Designing an antibody Fv against a DUF2922 protein

The target is a DUF2922 domain-containing protein from Lacticaseibacillus nasuensis. Its site comprises a helix and the neighbouring strands and loops.

Target sequence: MQTLQLIFTDTNGGRRVLSLARAEAPDADVIRQAMQAIADTKLFKKDDNVIYATPVAANGVVTETHALYLA

Starting antibody Fv: VH: QVQLQQSGAEVKKPGESLKISCEASGYDLTYLRIGWVRQMPGKGLEWMGIIYIGDSDTRYSPPFQGQVTITADRSITTAYLEWSSLKASDTAMYYCARHPPDGGKGDSDPWGQGTLVTVSS VL: DIQMTQSPDSLAVSLGERATINCESSQTLRFLNGLVNALAWYQQKPGQPPKLLISWATLRASGVPDRFSGSGSGTSFTLTISSLQAEDVAVYYCQQFNSYPYTFGQGTRLEIK

Co-folded model of the target and the binder:
Amino acid sequence: MQTLQLIFTDTNGGRRVLSLARAEAPDADVIRQAMQAIADTKLFKKDDNVIYATPVAANGVVTETHALYLA
Amino acid sequence: QVQLQQSGAEVKKPGESLKISCEASGYDLTYLRIGWVRQMPGKGLEWMGIIYIGDSDTRYSPPFQGQVTITADRSITTAYLEWSSLKASDTAMYYCARHPPDGGKGDSDPWGQGTLVTVSS
Amino acid sequence: DIQMTQSPDSLAVSLGERATINCESSQTLRFLNGLVNALAWYQQKPGQPPKLLISWATLRASGVPDRFSGSGSGTSFTLTISSLQAEDVAVYYCQQFNSYPYTFGQGTRLEIK
């Protein structure tokens, strides 16, 4: 199970992470353009602060569990 | 921004080979993907396939698989569309375009000017 | 493959009036859990290459007049020209870029009534 992390800077310079569970990771260029599209909408605001304002990075996160003991 | 310059119009006979080109120029071509689009006379747009310039990873629309070959030369940032044996039904306008479309505020020009290919006896 | 169907095939609209063109996809174009939709609109005037009007369903491309707007999500999308100008006579195409092959709609011819 993979989580896609999309990292933005808000308009106040704060770091914002948008996590999408069970997302398939598309091509890096497509992710980059989609993040820019999200930013360009300016629809994700709190007060006057645009939350997803500037794309920074996208990560695929995989968590592995290694069972050491099972009753 | 990316600018796309296509090779000139071609007049060919059935059975001849042809290779037309789409040269990209502009800033940051690292992730450039070039799609090819056919427009037959009086008809709509048909997506033919796409190539990533960086490693030549290529995908075709099913009707064009095996009918044309899309290649690239990374050293001159150029994509090619090639026929080994032209048919009269290949008569069309052929466009290259940056894919996926990018309408950003950086004066992007996602389409080449087109290459008219005429195939007749 | 995702099939793209435009409606109408052609329309005539009086200068200054609203023109509406619809595009339906056979599968969802929702991308990144629906935060955006992978659909573009193009304008093609006679003798010219297509020109991008709208990307990601709603985002007006650089240099495109404000009278052009895109809306919709999922499988149903609309291009709206709020006040038709003479230079808007063209064929309009939608294109999905959610999955290969990046199919086009069949086109909608717009004329002045």
């Amino acid at each position: 199970m993979q989580t896609l992390q999309l990292i933005f800077t808000d308009t106040n310079g704060g770091r914002r992470v948008l996590s999408l569970a069970r997302a398939e990771a598309p091509d890096a260029d497509v992710i980059r353009q989609a993040m820019q599209a999200i930013a360009d909408t300016k629809l994700f605001k709190k007060d006057d602060n645009v939350i997803y304002a500037t794309p920074v990075a996208a990560n695929g996160v995989v968590t592995e569990t290694h069972a050491l003991y099972l009753a | 921004q990316v600018q796309l310059q296509q090779s000139g119009a071609e007049v060919k006979k059935p059975g001849e080979s042809l290779k037309i080109s789409c040269e990209a120029s502009g800033y940051d071509l690292t992730y450039l993907r070039i799609g090819w689009v056919r427009q037959m006379p009086g008809k709509g747009l048909e997506w033919m396939g796409i190539i990533y310039i960086g490693d030549s990873d290529t995908r075709y629309s099913p009707p064009f698989q095996g009918q044309v070959t899309i290649t690239a030369d990374r050293s001159i940032t150029t994509a090619y569309l090639e026929w080994s044996s032209l048919k009269a039904s290949d008569t069309a306008m052929y466009y290259c375009a940056r894919h996926p479309p990018d309408g950003g505020k950086g004066d992007s020009d996602p389409w080449g000017q087109g290459t008219l290919v005429t195939v007749s006896s | 493959d995702i099939q793209m169907t435009q409606s109408p095939d052609s329309l005539a609209v009086s200068l200054g009036e609203r023109a509406t063109i619809n595009c339906e996809s056979s599968q969802t174009l929702r991308f990144l859990n629906g935060l955006v939709n992978a659909l573009a609109w193009y304008q093609q005037k006679p003798g010219q290459p297509p020109k991008l009007l709208i990307s990601w369903a709603t985002l007006r491309a650089s240099g495109v007049p404000d009278r052009f707007s895109g809306s919709g999500s999922g499988t149903s999308f609309t291009l709206t020209i709020s006040s038709l100008q003479a230079e808007d006579v063209a064929v309009y195409y939608c294109q999905q870029f959610n999955s290969y092959p990046y199919t086009f709609g069949q086109g909608t011819r717009l004329e002045i009534k």

Residues are numbered sequentially along each chain, not by an antibody numbering scheme. All structures here are computed, and every statement about binding rests on a predicted interface, not a measurement. Each candidate is made from the current lead and compared with it, beginning with the starting Fv.

1. The starting Fv has no reliable placement on the target, so its contacts are unknown. What follows from combining heavy-chain H99D and P101S in CDR-H3 with light-chain N33F in CDR-L1 and T58S in CDR-L2? These swaps are predicted to impair binding. The candidate cannot be placed reliably either, so contacts offer no explanation, and the starting Fv remains the current lead.

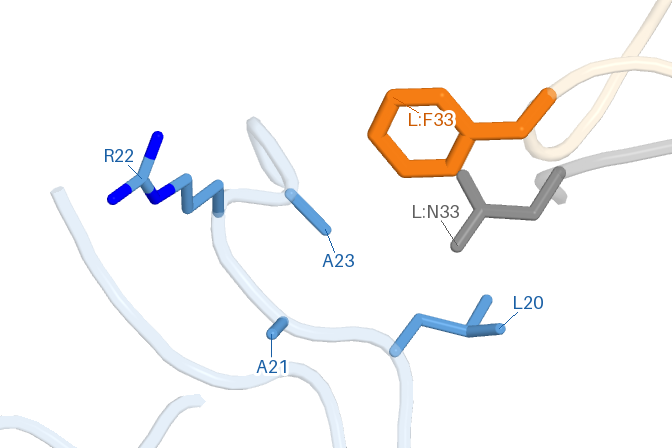
Light-chain N33F is shown with target L20, A21, R22 and A23, with the old side chain gray, the new one orange and target residues blue. Each close-up shows one of several predicted models, with close polar atoms joined by dashes; the discussion ignores those that don't recur across predictions.

2. Light-chain L35, in CDR-L1, likewise has no assignable contacts. What does L35Y do? The candidate is predicted to bind more tightly and becomes the current lead. The tyrosine rests against target L18, L20, I38 and F44, a hydrophobic patch spanning strand, helix and loop. Its broad ring probably covers this surface better than leucine can.

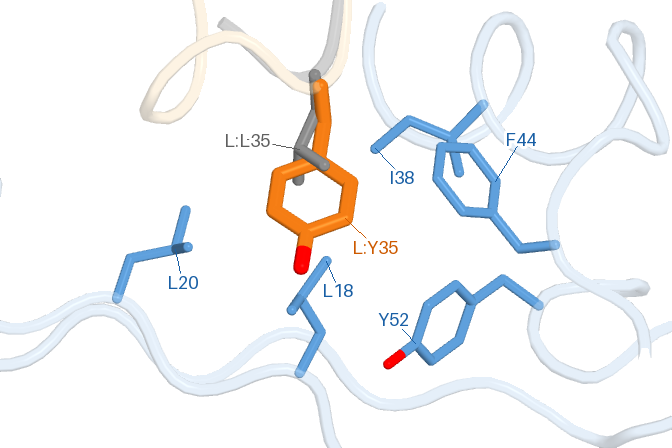
Light-chain L35Y is shown with target L18, L20, I38, F44 and Y52.

3. Heavy-chain Y31 (CDR-H1) touches target D29, and light-chain N33 touches target L20, while heavy-chain Y52 (CDR-H2) and H99 make no consistent contact. How do heavy-chain Y31L, Y52R and H99F fare with light-chain N33E? They are predicted to improve binding, and all are carried forward. The leucine and glutamate keep the old partners, and the phenylalanine still has none. Heavy-chain R52 forms a salt bridge with target D27, a plausible benefit despite heavy-chain R98 now lying near the similarly charged target R32. No swap can be credited alone.

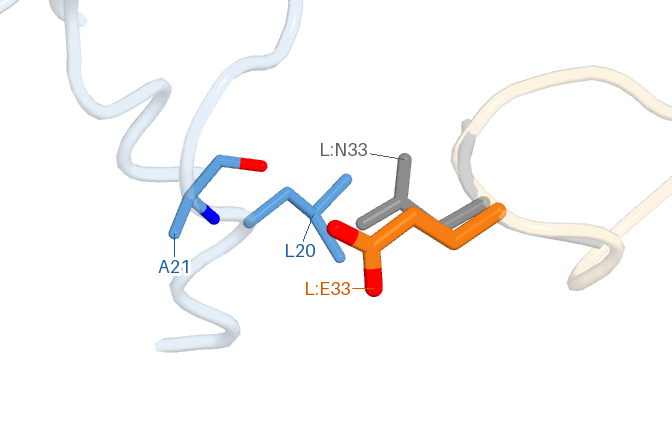
Light-chain N33E is shown beside target L20 and A21.

4. Light-chain W56, in CDR-L2, lies against Q33, A34 and A37 of the target helix. What is the effect of W56F? Predicted binding is much weaker. Phenylalanine reaches the same residues, but heavy-chain L31 loses target D29, light-chain L59 loses target T41, and heavy-chain D102 comes near the similarly charged target D29. The smaller ring may let the whole Fv settle differently.

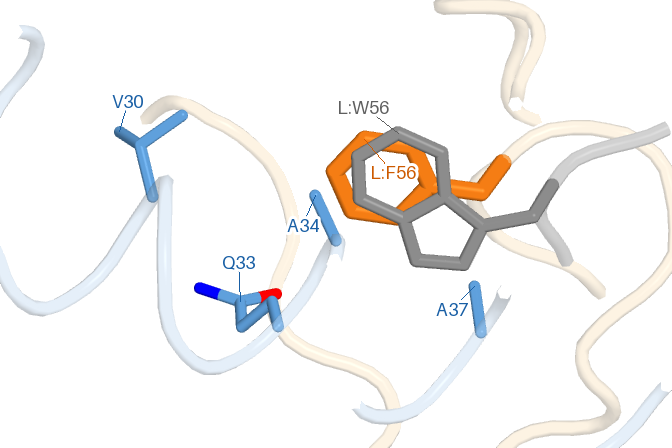
Light-chain W56F is shown with target V30, Q33, A34 and A37.

5. Heavy-chain R33, in CDR-H1, rests on target D27 and forms a salt bridge with it. What happens with R33Y? The swap is predicted to impair binding severely, and the candidate has no dependable pose. Tyrosine cannot supply the positive charge that complements the aspartate, which is the likely cause.

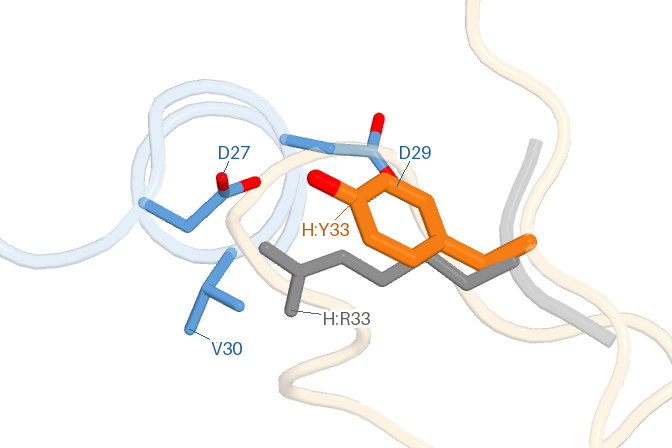
Heavy-chain R33Y is laid onto the earlier design's pose beside target D27, D29 and V30.

6. Heavy-chain G104, in CDR-H3, only grazes target D40. How does G104P compare? Predicted binding is essentially unchanged, and the current lead keeps its glycine. Proline grazes the same residue, while light-chain E33 gains a hydrogen bond to the backbone of target A21. This peripheral position seems to tolerate stiffening without profiting from it.

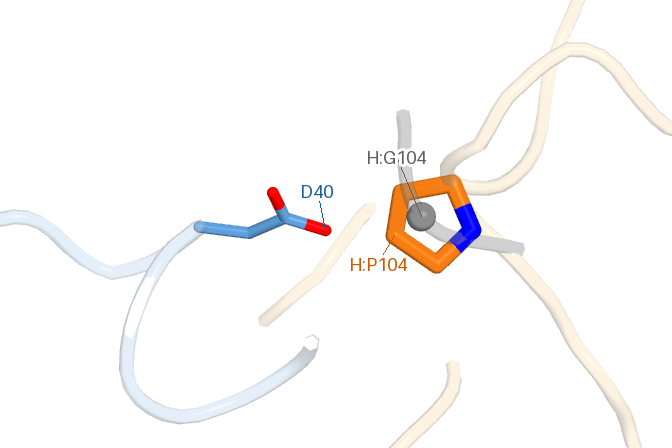
Heavy-chain G104P is shown near target D40.

7. In CDR-H3, heavy-chain D102 brushes target R32 and Q33, and heavy-chain K105 brushes target D40. Light-chain L32 (CDR-L1) sits against target L20 and A34, and light-chain W56 against the helix. What comes of heavy-chain D102L and K105Y with light-chain L32Y and W56Y? The candidate is predicted to bind far more weakly. Its placement is uncertain. Reshaping two packed light-chain side chains may be responsible, though the lost heavy-chain charges could also matter.

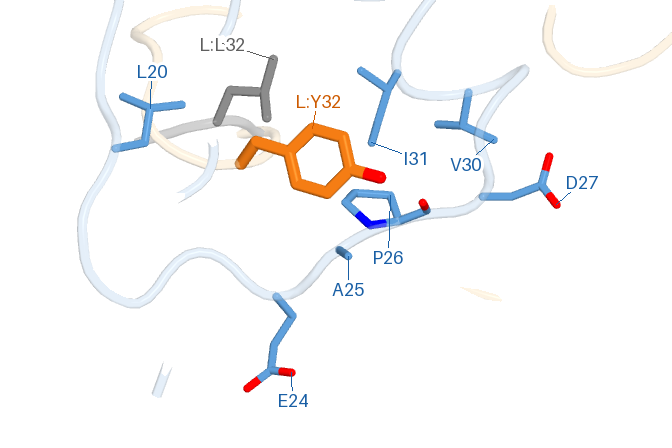
Light-chain L32Y is laid onto the earlier design's pose near target residues including L20, P26, V30 and I31.

8. Light-chain Y35 now covers target L18, I38 and F44. Where does Y35N take the design? It is predicted to impair binding greatly, leaving no trustworthy pose. Small, polar asparagine is probably a poor cover for this hydrophobic patch.

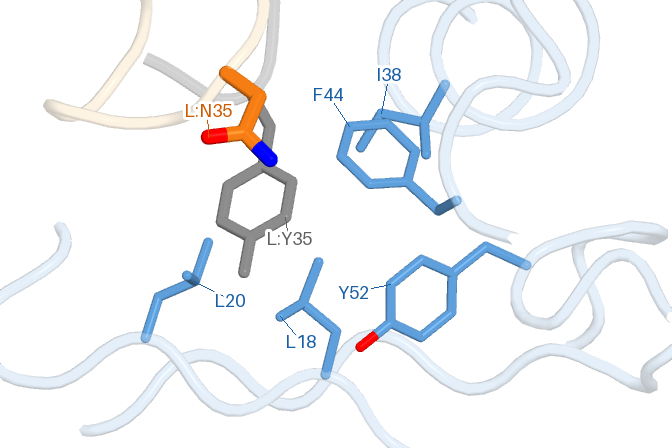
Light-chain Y35N is laid onto the earlier design's pose with target L18, L20, I38, F44 and Y52.

9. What does light-chain L32D do, given that the leucine contacts target L20 and A34? Much weaker binding is predicted, and the Fv can no longer be positioned with confidence. A carboxylate here would likely have to shed water among nonpolar side chains that offer nothing in return.

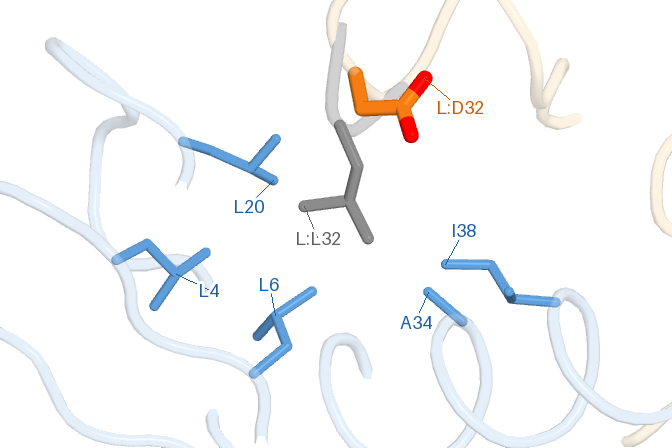
Light-chain L32D is laid onto the earlier design's pose with target L4, L6, L20, A34 and I38.

10. How does light-chain Y35R fare, replacing the ring that meets target L18, I38 and F44? This candidate is predicted to bind more weakly. Arginine keeps those partners, and light-chain L32 gains target L6. The arginine's hydrocarbon stem may partly stand in for the ring, which would explain a milder loss than with asparagine, but its charge is ill matched to the patch.

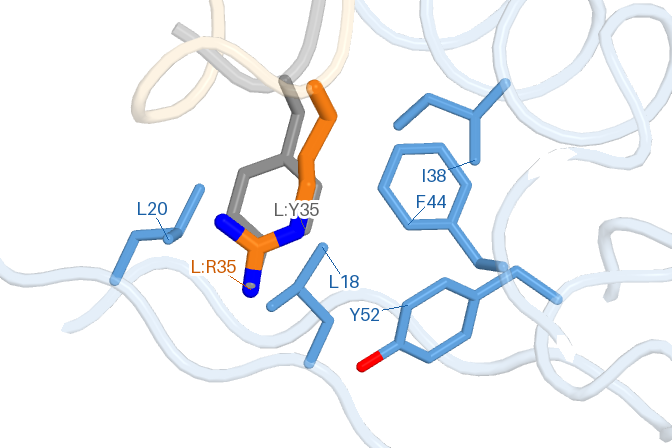
Light-chain Y35R is shown with target L18, L20, I38, F44 and Y52.

11. Heavy-chain R33 pairs with target D27, and heavy-chain P100 (CDR-H3) touches target V30. Light-chain Y35 covers the hydrophobic patch, and light-chain L59 (CDR-L2) meets target A37, D40 and T41. What results from heavy-chain R33Q and P100V with light-chain Y35W and L59I? Together they are predicted to impair binding sharply. Valine adds packing and a backbone hydrogen bond with target Q33, and tryptophan adds target Y52. However, glutamine offers target D27 only a hydrogen bond, isoleucine scarcely reaches the leucine's partners, and light-chain V36 loses target A37. The losses apparently outweigh the gains, although their shares cannot be separated.

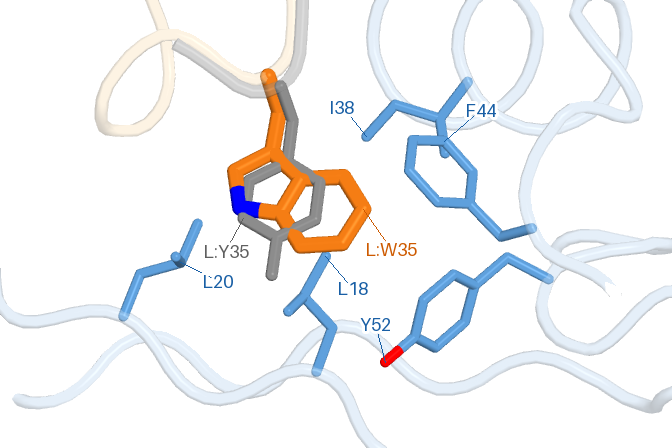
Light-chain Y35W is shown with target L18, L20, I38, F44 and Y52.

12. Light-chain F31, in CDR-L1, nestles against target P26, V30 and A34. What does F31W bring? The candidate is predicted to bind much more weakly. Tryptophan retains target P26 and V30 but loses A34, while light-chain L32 picks up target I31. The larger ring probably cannot sit as closely against the helix.

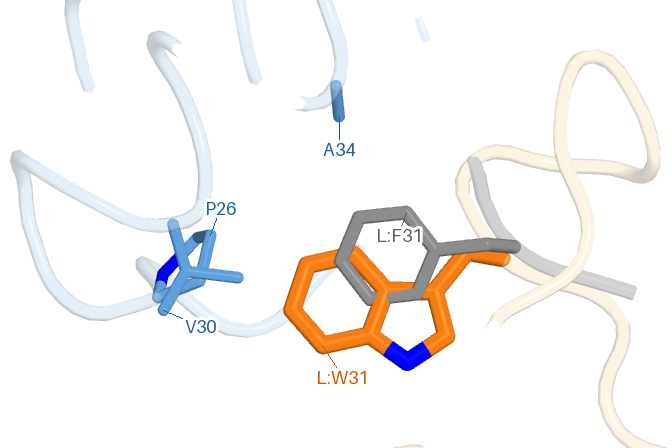
Light-chain F31W is shown with target P26, V30 and A34.

13. Heavy-chain D102 makes only glancing contact with target R32 and Q33. What is the result of D102H? The swap is predicted to impair binding. Yet histidine lies against target Q33 and hydrogen-bonds to it, and heavy-chain R33 gains a salt bridge with target D29. These gains do not explain the result; removing a negative charge near target R32 might.

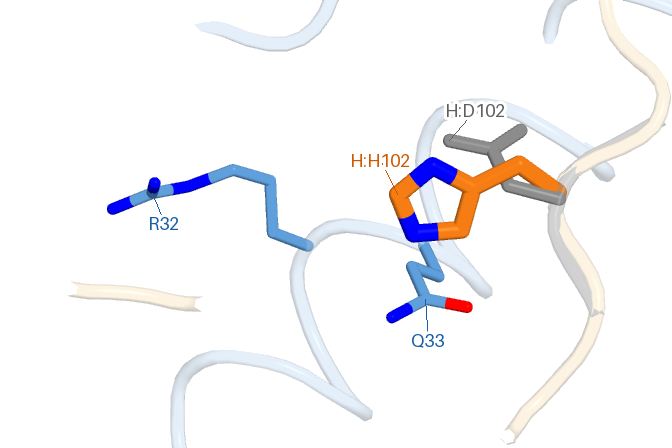
Heavy-chain D102H is shown beside target R32 and Q33.

14. Heavy-chain L31 contacts target D29, and light-chain L32 contacts target L20 and A34. Heavy-chain P101 and light-chain Y102 (CDR-L3) skim target Q33 and V30, respectively. How do heavy-chain L31S and P101E perform with light-chain L32P and Y102W? Far weaker binding is predicted, with no reliable pose. Proline might distort CDR-L1, but any of these swaps could contribute.

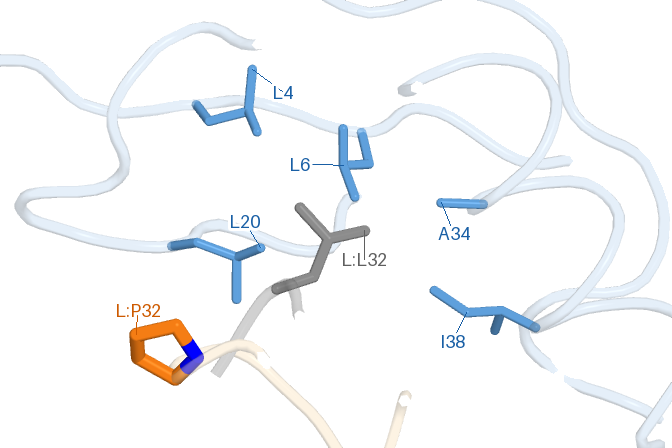
Light-chain L32P is laid onto the earlier design's pose with target L4, L6, L20, A34 and I38.

15. What about light-chain L32V, at the leucine that meets target L20 and A34? It is predicted to impair binding greatly. Valine keeps target L20 and reaches L18 and I38, but loses A34. Hydrophobicity alone seems insufficient here, and leucine's length and branching probably matter too.

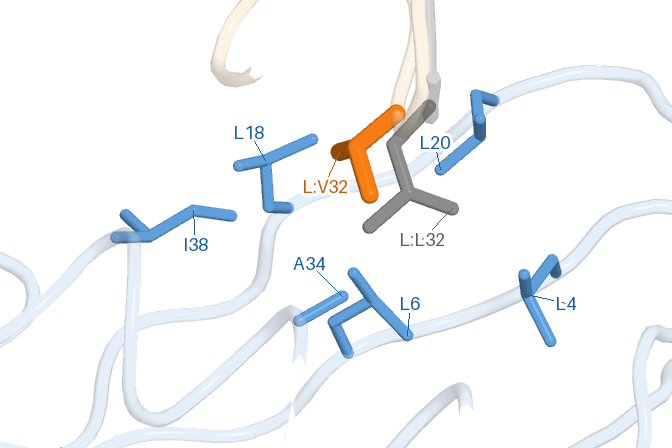
Light-chain L32V is shown with target L4, L6, L18, L20, A34 and I38.

16. How does heavy-chain D102W turn out, replacing the aspartate that brushes target R32 and Q33? The candidate is predicted to bind more weakly. Like histidine, tryptophan packs against target Q33 and forms a hydrogen bond with it. The shared outcome suggests that a negative charge is worth more here than added contact.

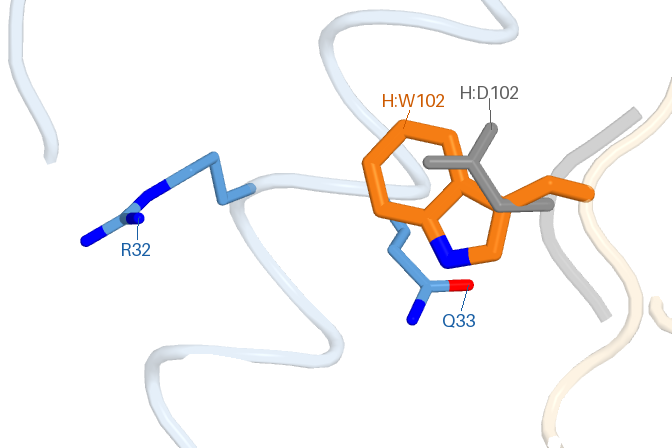
Heavy-chain D102W is shown beside target R32 and Q33.

17. Heavy-chain L31 touches target D29, and heavy-chain D102 lies by target R32 and Q33. Light-chain F31 and L32 together cover target L20, P26, V30 and A34. What follows from heavy-chain L31F and D102R with light-chain F31R and L32I? The combination is predicted to impair binding severely, and its placement is unresolved. One arginine could repel target R32 while the other brings charge to a nonpolar surface, though neither is tested alone.

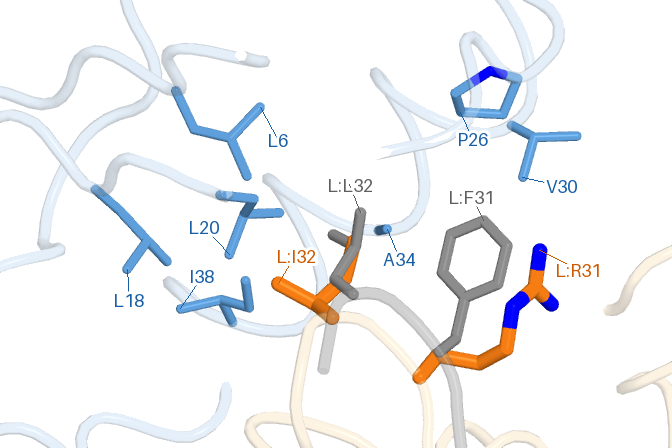
Light-chain L32I and F31R are shown with target L6, L18, L20, P26, V30, A34 and I38.

18. Heavy-chain P101 just reaches target Q33. What does P101H do? This candidate is predicted to bind more tightly and becomes the current lead. Histidine also makes only marginal contact with target Q33, while heavy-chain L31 gains target A28. Local contacts do not explain the improvement, but replacing proline may let CDR-H3 settle more favorably.

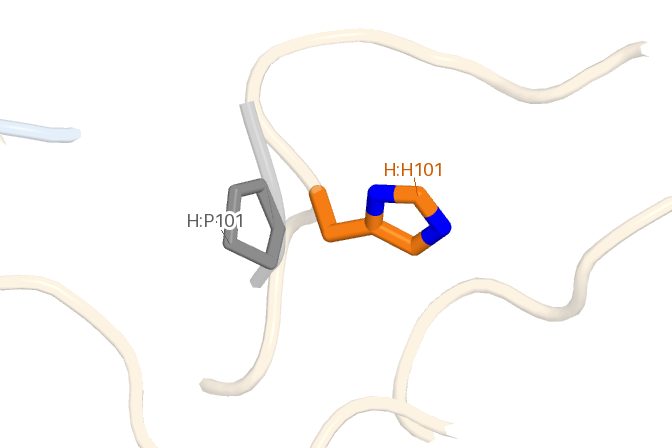
Heavy-chain P101H is shown with no target residue close enough to be drawn.

Candidate 18 is the best overall and is predicted to bind far more tightly than the starting Fv. It carries heavy-chain Y31L, Y52R, H99F and P101H with light-chain N33E and L35Y, and its interface is modelled with confidence.

Final sequence: VH: QVQLQQSGAEVKKPGESLKISCEASGYDLTLLRIGWVRQMPGKGLEWMGIIRIGDSDTRYSPPFQGQVTITADRSITTAYLEWSSLKASDTAMYYCARFPHDGGKGDSDPWGQGTLVTVSS VL: DIQMTQSPDSLAVSLGERATINCESSQTLRFLEGYVNALAWYQQKPGQPPKLLISWATLRASGVPDRFSGSGSGTSFTLTISSLQAEDVAVYYCQQFNSYPYTFGQGTRLEIK

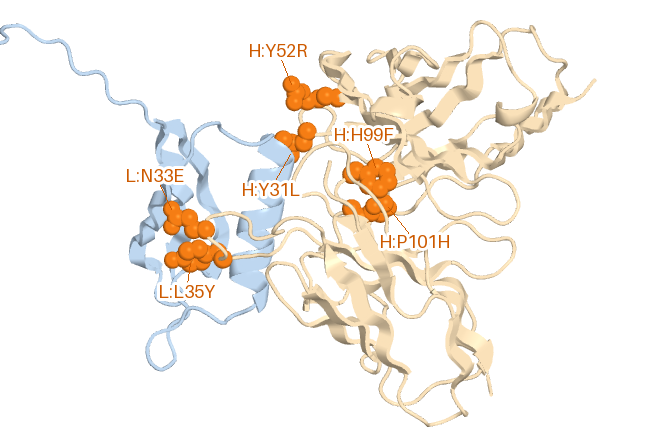
The final complex is shown with the target pale blue, the binder pale orange and the side chains that differ from the start as orange spheres.

The predictions favor closely fitted nonpolar and aromatic side chains over the target's hydrophobic surface. Light-chain Y35 covers target L18, I38 and F44; light-chain F31 meets target P26, V30 and A34; and light-chain L32 joins its neighbour E33 against target L20. Light-chain V36, W56 and L59 line the target helix between Q33 and T41.

Around the start of that helix, the predictions favor complementary charges. Heavy-chain R33 and R52 pair with target D27, heavy-chain R98 with target D29, and heavy-chain D102 with target R32. Heavy-chain L31 and P100 add packing nearby, and histidine is preferred to proline at heavy-chain position 101.

The predictions argue against removing the charge of heavy-chain R33 or D102, putting small polar or charged residues at light-chain positions 32 and 35, and resizing light-chain F31, L32 or W56, where even conservative swaps greatly weaken predicted binding.